# Fitting an antibody to the strands and tail of ThiS

One side of ThiS, a small sulfur carrier protein from Vibrio, presents short beta strands flanked by loops and the start of a helix. The last strand runs out into a tail ending in a pair of glycines. This is the surface our binder, an antibody Fv, covers.

The target sequence: MSDTEIRFNDKPLVLEKPTSVEQLVKEQELPETGFAIALNNKVLPRSKWADKQLEHGDSVNLFRAIAGG

The starting design: VH: QVQLVQSGAEVKKPGSSVKVSCKASGGSLSDYLVGWVRQAPGQGLEWVGSVIMRFAATNYARKFQGRVTITADKSSNIAYMELTSLRFEDTAVYYCARMPVQTDPSEEESGPGGLDVWGQGTTVTVSS VL: QSALTQPPSASGSPGQSVTISCTGTYNDIGKYNYISWYQQHAGKVPKLMIFEVNKRASGVPDRFSGSKSGNTASLTVSGLQAEDEADYYCSSLNFDTLKYVFGGGTKLTVL

Every structure and outcome here is a computer prediction, and nothing has been measured in an assay. HC and LC mark the antibody's heavy and light chains, each numbered sequentially, while residues with neither prefix belong to ThiS. Each mutant is built on, and compared with, the best design so far, called the template.

At the start, CDR-H2 lies against Asn41, Val43, Asn61 and Phe63, and CDR-H3 follows the tail from Arg64 onward. CDR-L3 reaches Phe35, Val43, Arg46 and Phe63.

## HC P105F

Is HC P105F an upgrade for predicted binding? Yes, it is. HC Pro105, in CDR-H3, only grazes Asn9 and Arg64, whereas phenylalanine packs against Phe35, Leu62, Phe63 and Arg64. HC Phe55 also picks up Phe63. An aromatic ring suits this largely hydrophobic patch, which may explain the gain in this particular template. The edit is carried forward.

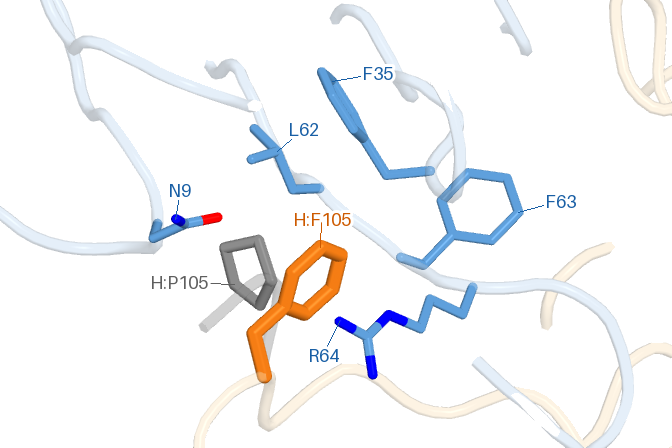
HC P105F near Phe35, Leu62, Phe63 and Arg64, with the old side chain gray, the new one orange and target residues blue. Only one of the repeated predictions is pictured each time, with dashes for its possible hydrogen bonds; the discussion ignores those that don't recur across predictions.

## HC P112M + LC L93I + LC D96I + LC L98Q

Is this mutant a predicted improvement or a regression? A regression, and its position on the target becomes uncertain. HC Pro112 and LC Leu93 only brush the target in the template. LC Asp96, however, forms a salt bridge with Arg46, and LC Leu98 rests on Ala36, Val43 and Phe63. Removing that charge and putting a polar glutamine on a greasy patch are both plausible costs, though neither is isolated here.

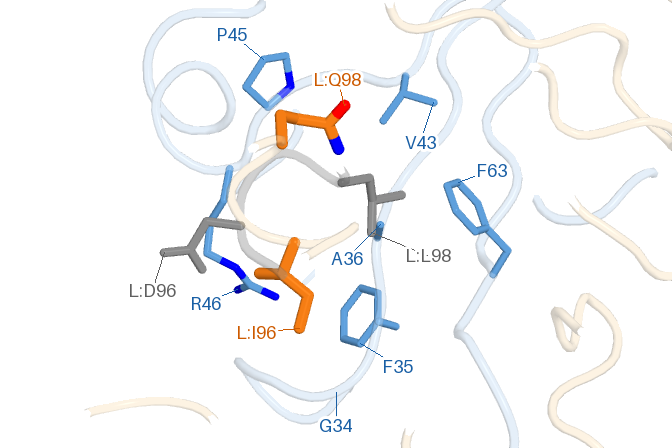
LC D96I and LC L98Q, with Ala36, Val43, Arg46 and Phe63.

## HC I52V

Is complex formation favoured or disfavoured by HC I52V? Neither, according to the prediction. This CDR-H2 position packs against Phe63 as either isoleucine or valine, so the extra carbon seems dispensable. The template keeps isoleucine.

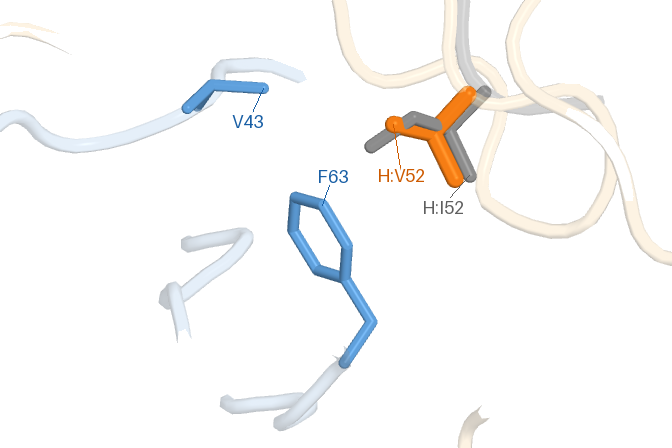
HC I52V beside Val43 and Phe63.

## HC G111W

How does HC G111W compare with the template? It is predicted to underperform. HC Gly111 in CDR-H3 lightly touches Ala67, and with tryptophan no reliable complex emerges. The loop may need glycine's flexibility, or may lack room for a large ring so near the tail.

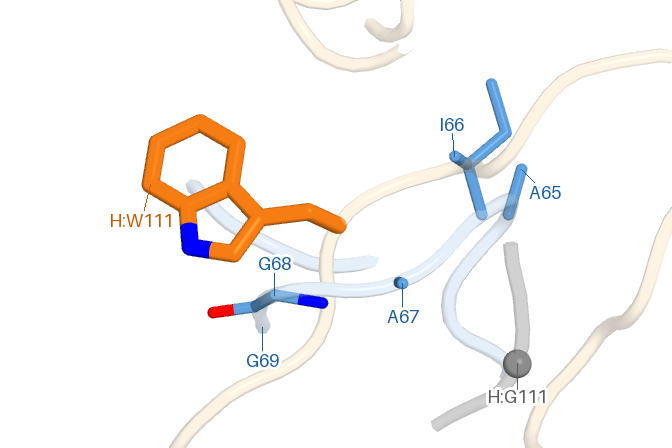
HC G111W laid onto the earlier design's pose, alongside Ala65 through Gly69.

## HC P100D + HC S110A + HC G111V + HC G114K

Would these CDR-H3 edits leave binding unaffected? No, predicted binding drops sharply, with no dependable pose. In the template, HC Pro100 makes a backbone hydrogen bond with Ile66, HC Ser110 and HC Gly111 skim the tail, and HC Gly114 has no steady contact. New charges beside a nonpolar tail and the loss of glycines could each disturb the loop, but their effects cannot be separated.

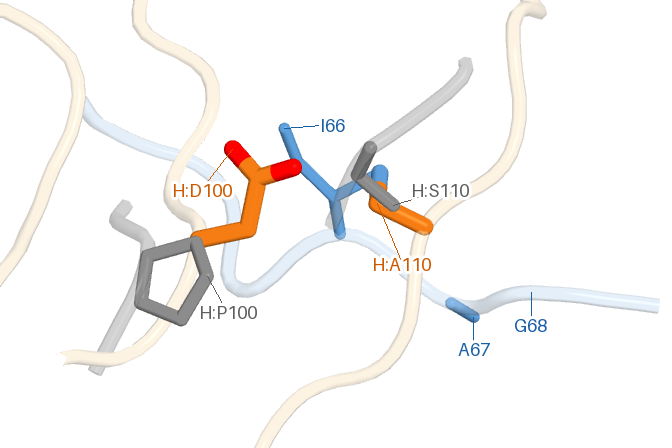
HC S110A and HC P100D near Ile66, Ala67 and Gly68.

## HC I52V + HC P100G + HC E109K + HC G113S

Does this combination upgrade the template? Yes, it is predicted to bind better. HC Val52 keeps the Phe63 contact, while HC Gly100 gives up proline's backbone bond to Ile66 and merely brushes it. HC Lys109 grazes Ile66 and Ala67, where glutamate had no steady partner, and HC Ser113 touches the tail as lightly as glycine did.

The clearer gains are in the light chain. LC Tyr34 packs on Ala65, LC Glu52 hydrogen-bonds to the Gly68 backbone, and LC Phe95 trades Gly34 for Phe63. A reshaped CDR-H3 may let the target settle differently, though no single edit can take credit. All four are carried forward.

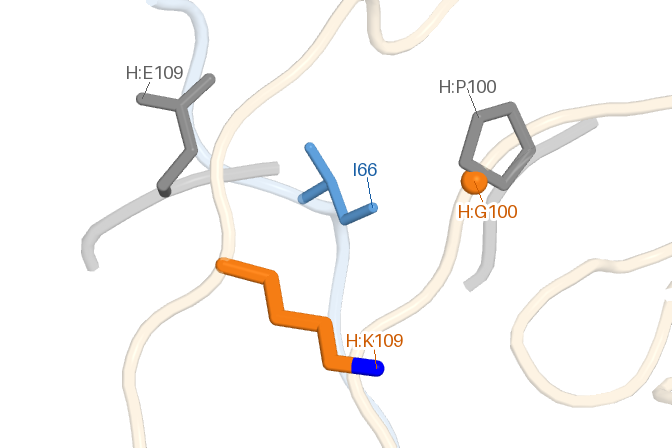
HC P100G and HC E109K around Ile66.

## HC V101F

Does HC V101F improve predicted binding or set it back? It is a large regression. Valine and phenylalanine at this CDR-H3 position both pack against Phe63, so the contacts do not explain the loss. A broad, rigid ring may simply fit the space poorly.

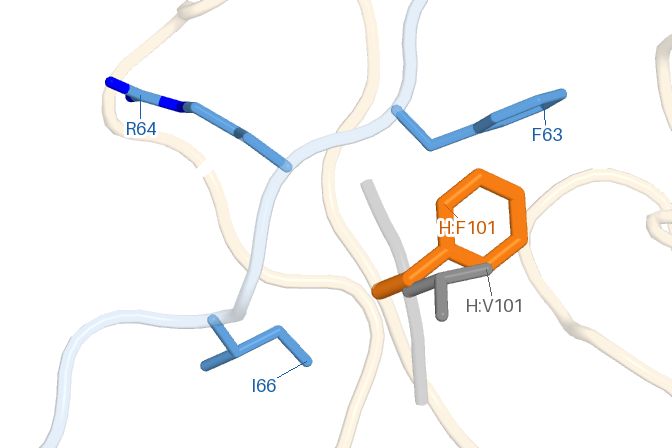
HC V101F with Phe63, Arg64 and Ile66.

## HC A57K

Does HC A57K favour or disfavour the complex? It strongly disfavours it in the prediction, and the binder's placement becomes unreliable. HC Ala57 sits against Asn41, where CDR-H2 runs close along a target loop. Lysine may be too long for that gap, and its charge could be unwelcome near Lys42.

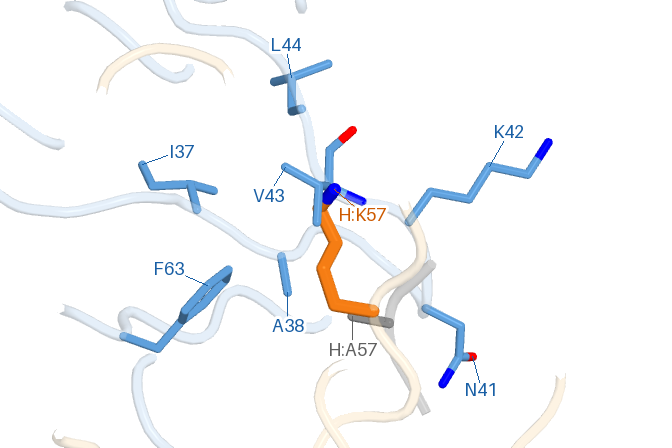
HC A57K laid onto the earlier design's pose, near Ala38, Asn41, Lys42 and Val43.

## HC V52F

How does HC V52F measure up against the template? It is expected to underperform badly. The ring still packs on Phe63, and CDR-H3 even gains contacts: HC Phe105 reaches Leu30 and Pro31, and HC Ser106 makes a hydrogen bond to Arg64. These distant changes suggest that the extra bulk shifts the interface. More contacts need not mean a better fit.

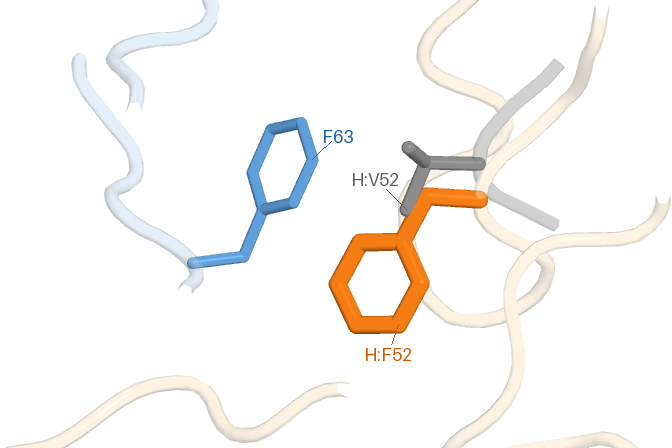
HC V52F next to Phe63.

## HC K109W

Is it true that HC K109W leaves binding unchanged? No, modelled binding falls steeply. Tryptophan packs on Ile66, which lysine only grazed, while HC Gln102 gains a hydrogen bond to Arg64 and LC Phe95 regains Gly34. None of that explains the drop. Perhaps this mostly exposed loop position is better served by a flexible, polar side chain.

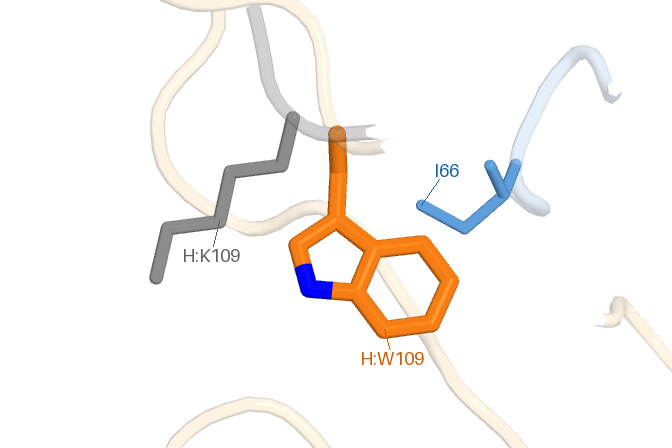
HC K109W beside Ile66.

## HC V101L

Is HC V101L an upgrade? Yes, by prediction. Leucine packs against Phe63 just as valine does, with no new partners. Given the phenylalanine result, the likely reason is shape: leucine adds a little reach without the bulk of a ring. It joins the template.

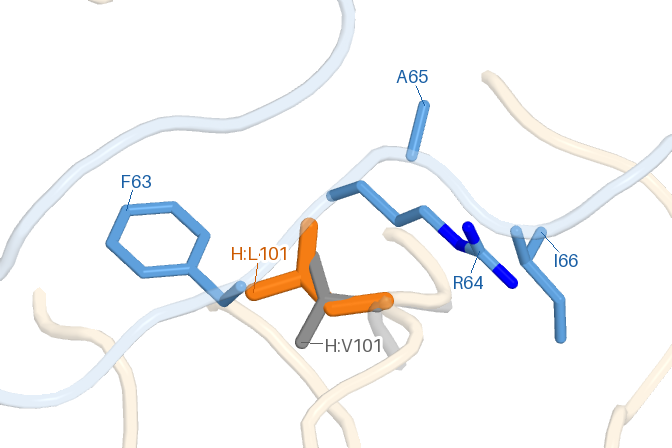
HC V101L near Phe63, Arg64, Ala65 and Ile66.

## HC F105P

Is restoring proline with HC F105P an improvement or a regression? Neither, as predicted binding is on par. The packing against Leu62, Phe63 and Arg64 disappears, and proline makes no steady contact. The ring that helped earlier seems to matter less now, perhaps because later edits hold the interface without it. The template retains phenylalanine.

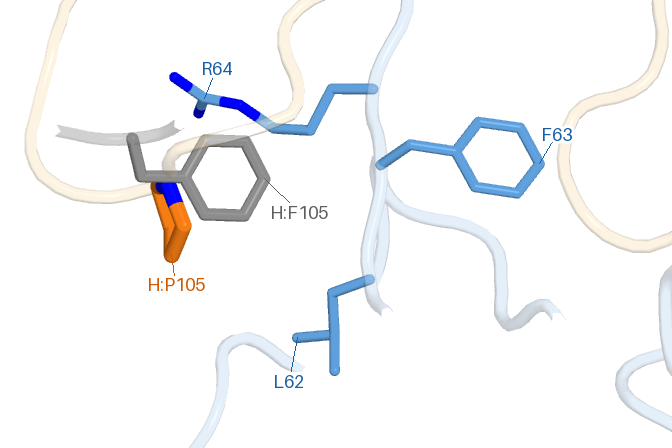
HC F105P with Leu62, Phe63 and Arg64.

## LC D96E

Is the complex favoured or disfavoured by LC D96E? It is predicted to be disfavoured. Aspartate in CDR-L3 engages Arg46 through packing, a salt bridge and a backbone hydrogen bond, and glutamate keeps only the packing. Elsewhere, HC Ala57 gains Asn41 and HC Phe55 loses Ala38. The charge is unchanged, so the extra length probably spoils the geometry.

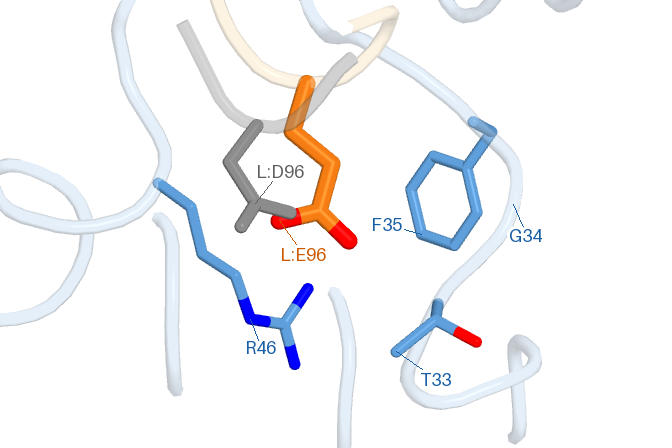
LC D96E near Thr33, Gly34, Phe35 and Arg46.

## HC Q102L + HC F105D + HC S110I + LC L98Y

How does this mutant fare against the template? It is predicted to do far worse, with no trustworthy pose. In the template, HC Gln102 pairs backbones with Arg64, HC Phe105 covers Leu62 through Arg64, HC Ser110 brushes the tail, and LC Leu98 rests on Val43 and Phe63. Aspartate may be costly near hydrophobic residues, and tyrosine may crowd leucine's spot, but no one edit can be blamed.

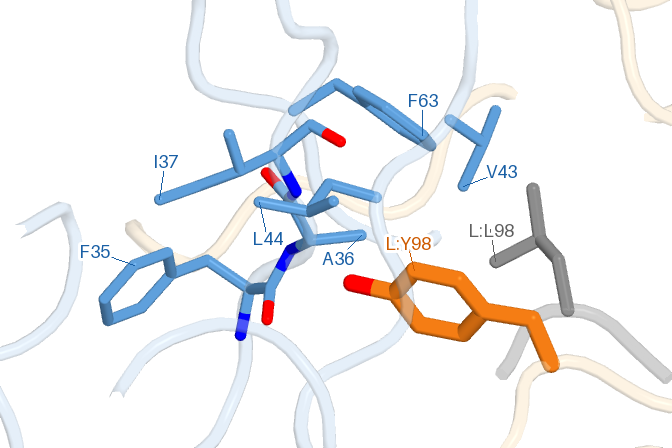
LC L98Y laid onto the earlier design's pose, near Phe35, Ala36, Val43 and Phe63.

## LC T97N

Would LC T97N leave binding as it is? No, predicted binding rises. Threonine in CDR-L3 scarcely reaches Pro45, while asparagine packs against it, and HC Glu108 gains a salt bridge with Arg64. Asparagine may also suit the loop's turn better than a beta-branched residue does. The edit is kept.

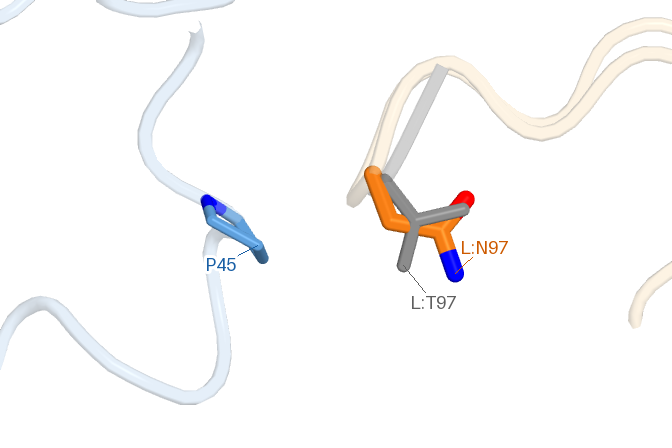
LC T97N beside Pro45.

## The resulting design

This last mutant is the best overall, with a confidently modelled interface and far better predicted binding than the start. It carries HC I52V + HC P100G + HC V101L + HC P105F + HC E109K + HC G113S + LC T97N.

Its sequence: VH: QVQLVQSGAEVKKPGSSVKVSCKASGGSLSDYLVGWVRQAPGQGLEWVGSVVMRFAATNYARKFQGRVTITADKSSNIAYMELTSLRFEDTAVYYCARMGLQTDFSEEKSGPSGLDVWGQGTTVTVSS VL: QSALTQPPSASGSPGQSVTISCTGTYNDIGKYNYISWYQQHAGKVPKLMIFEVNKRASGVPDRFSGSKSGNTASLTVSGLQAEDEADYYCSSLNFDNLKYVFGGGTKLTVL

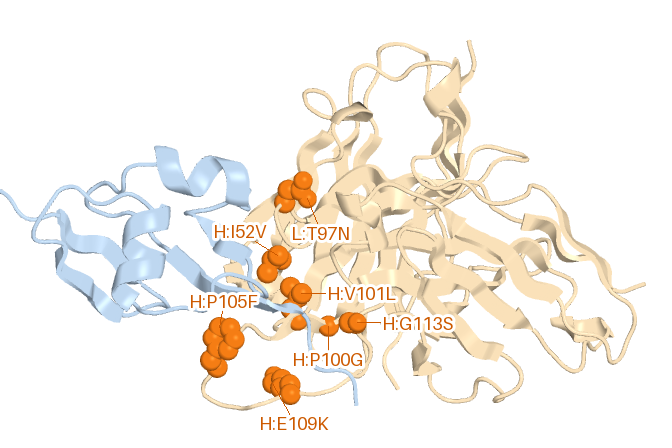
The whole final complex, with ThiS pale blue, the binder pale orange and side chains that differ from the start as orange spheres.

## What ThiS wants from a binder

The predictions favour a snug hydrophobic collar around Phe63. That means valine or isoleucine at HC 52 and leucine at HC 101, alongside HC Phe55, LC Phe95 and LC Leu98. Phenylalanine at HC 105 helps early but is dispensable later.

Around that centre, they favour aspartate at LC 96 for Arg46 and asparagine at LC 97 against Pro45. The best model also pairs backbones from HC Thr58 to Asn41 and Val43, from HC Gln102 to Arg64, and from HC Gly111 to Ala67. HC Glu108 meets Arg64, while LC Tyr34 and LC Glu52 hold the end of the strand and the tail.

The predictions argue for keeping HC 57 and HC 111 small. They also argue against phenylalanine at HC 52 or HC 101, tryptophan at HC 109, and lengthening the acid at LC 96. On this surface, they reward a side chain that fits over one that simply touches more.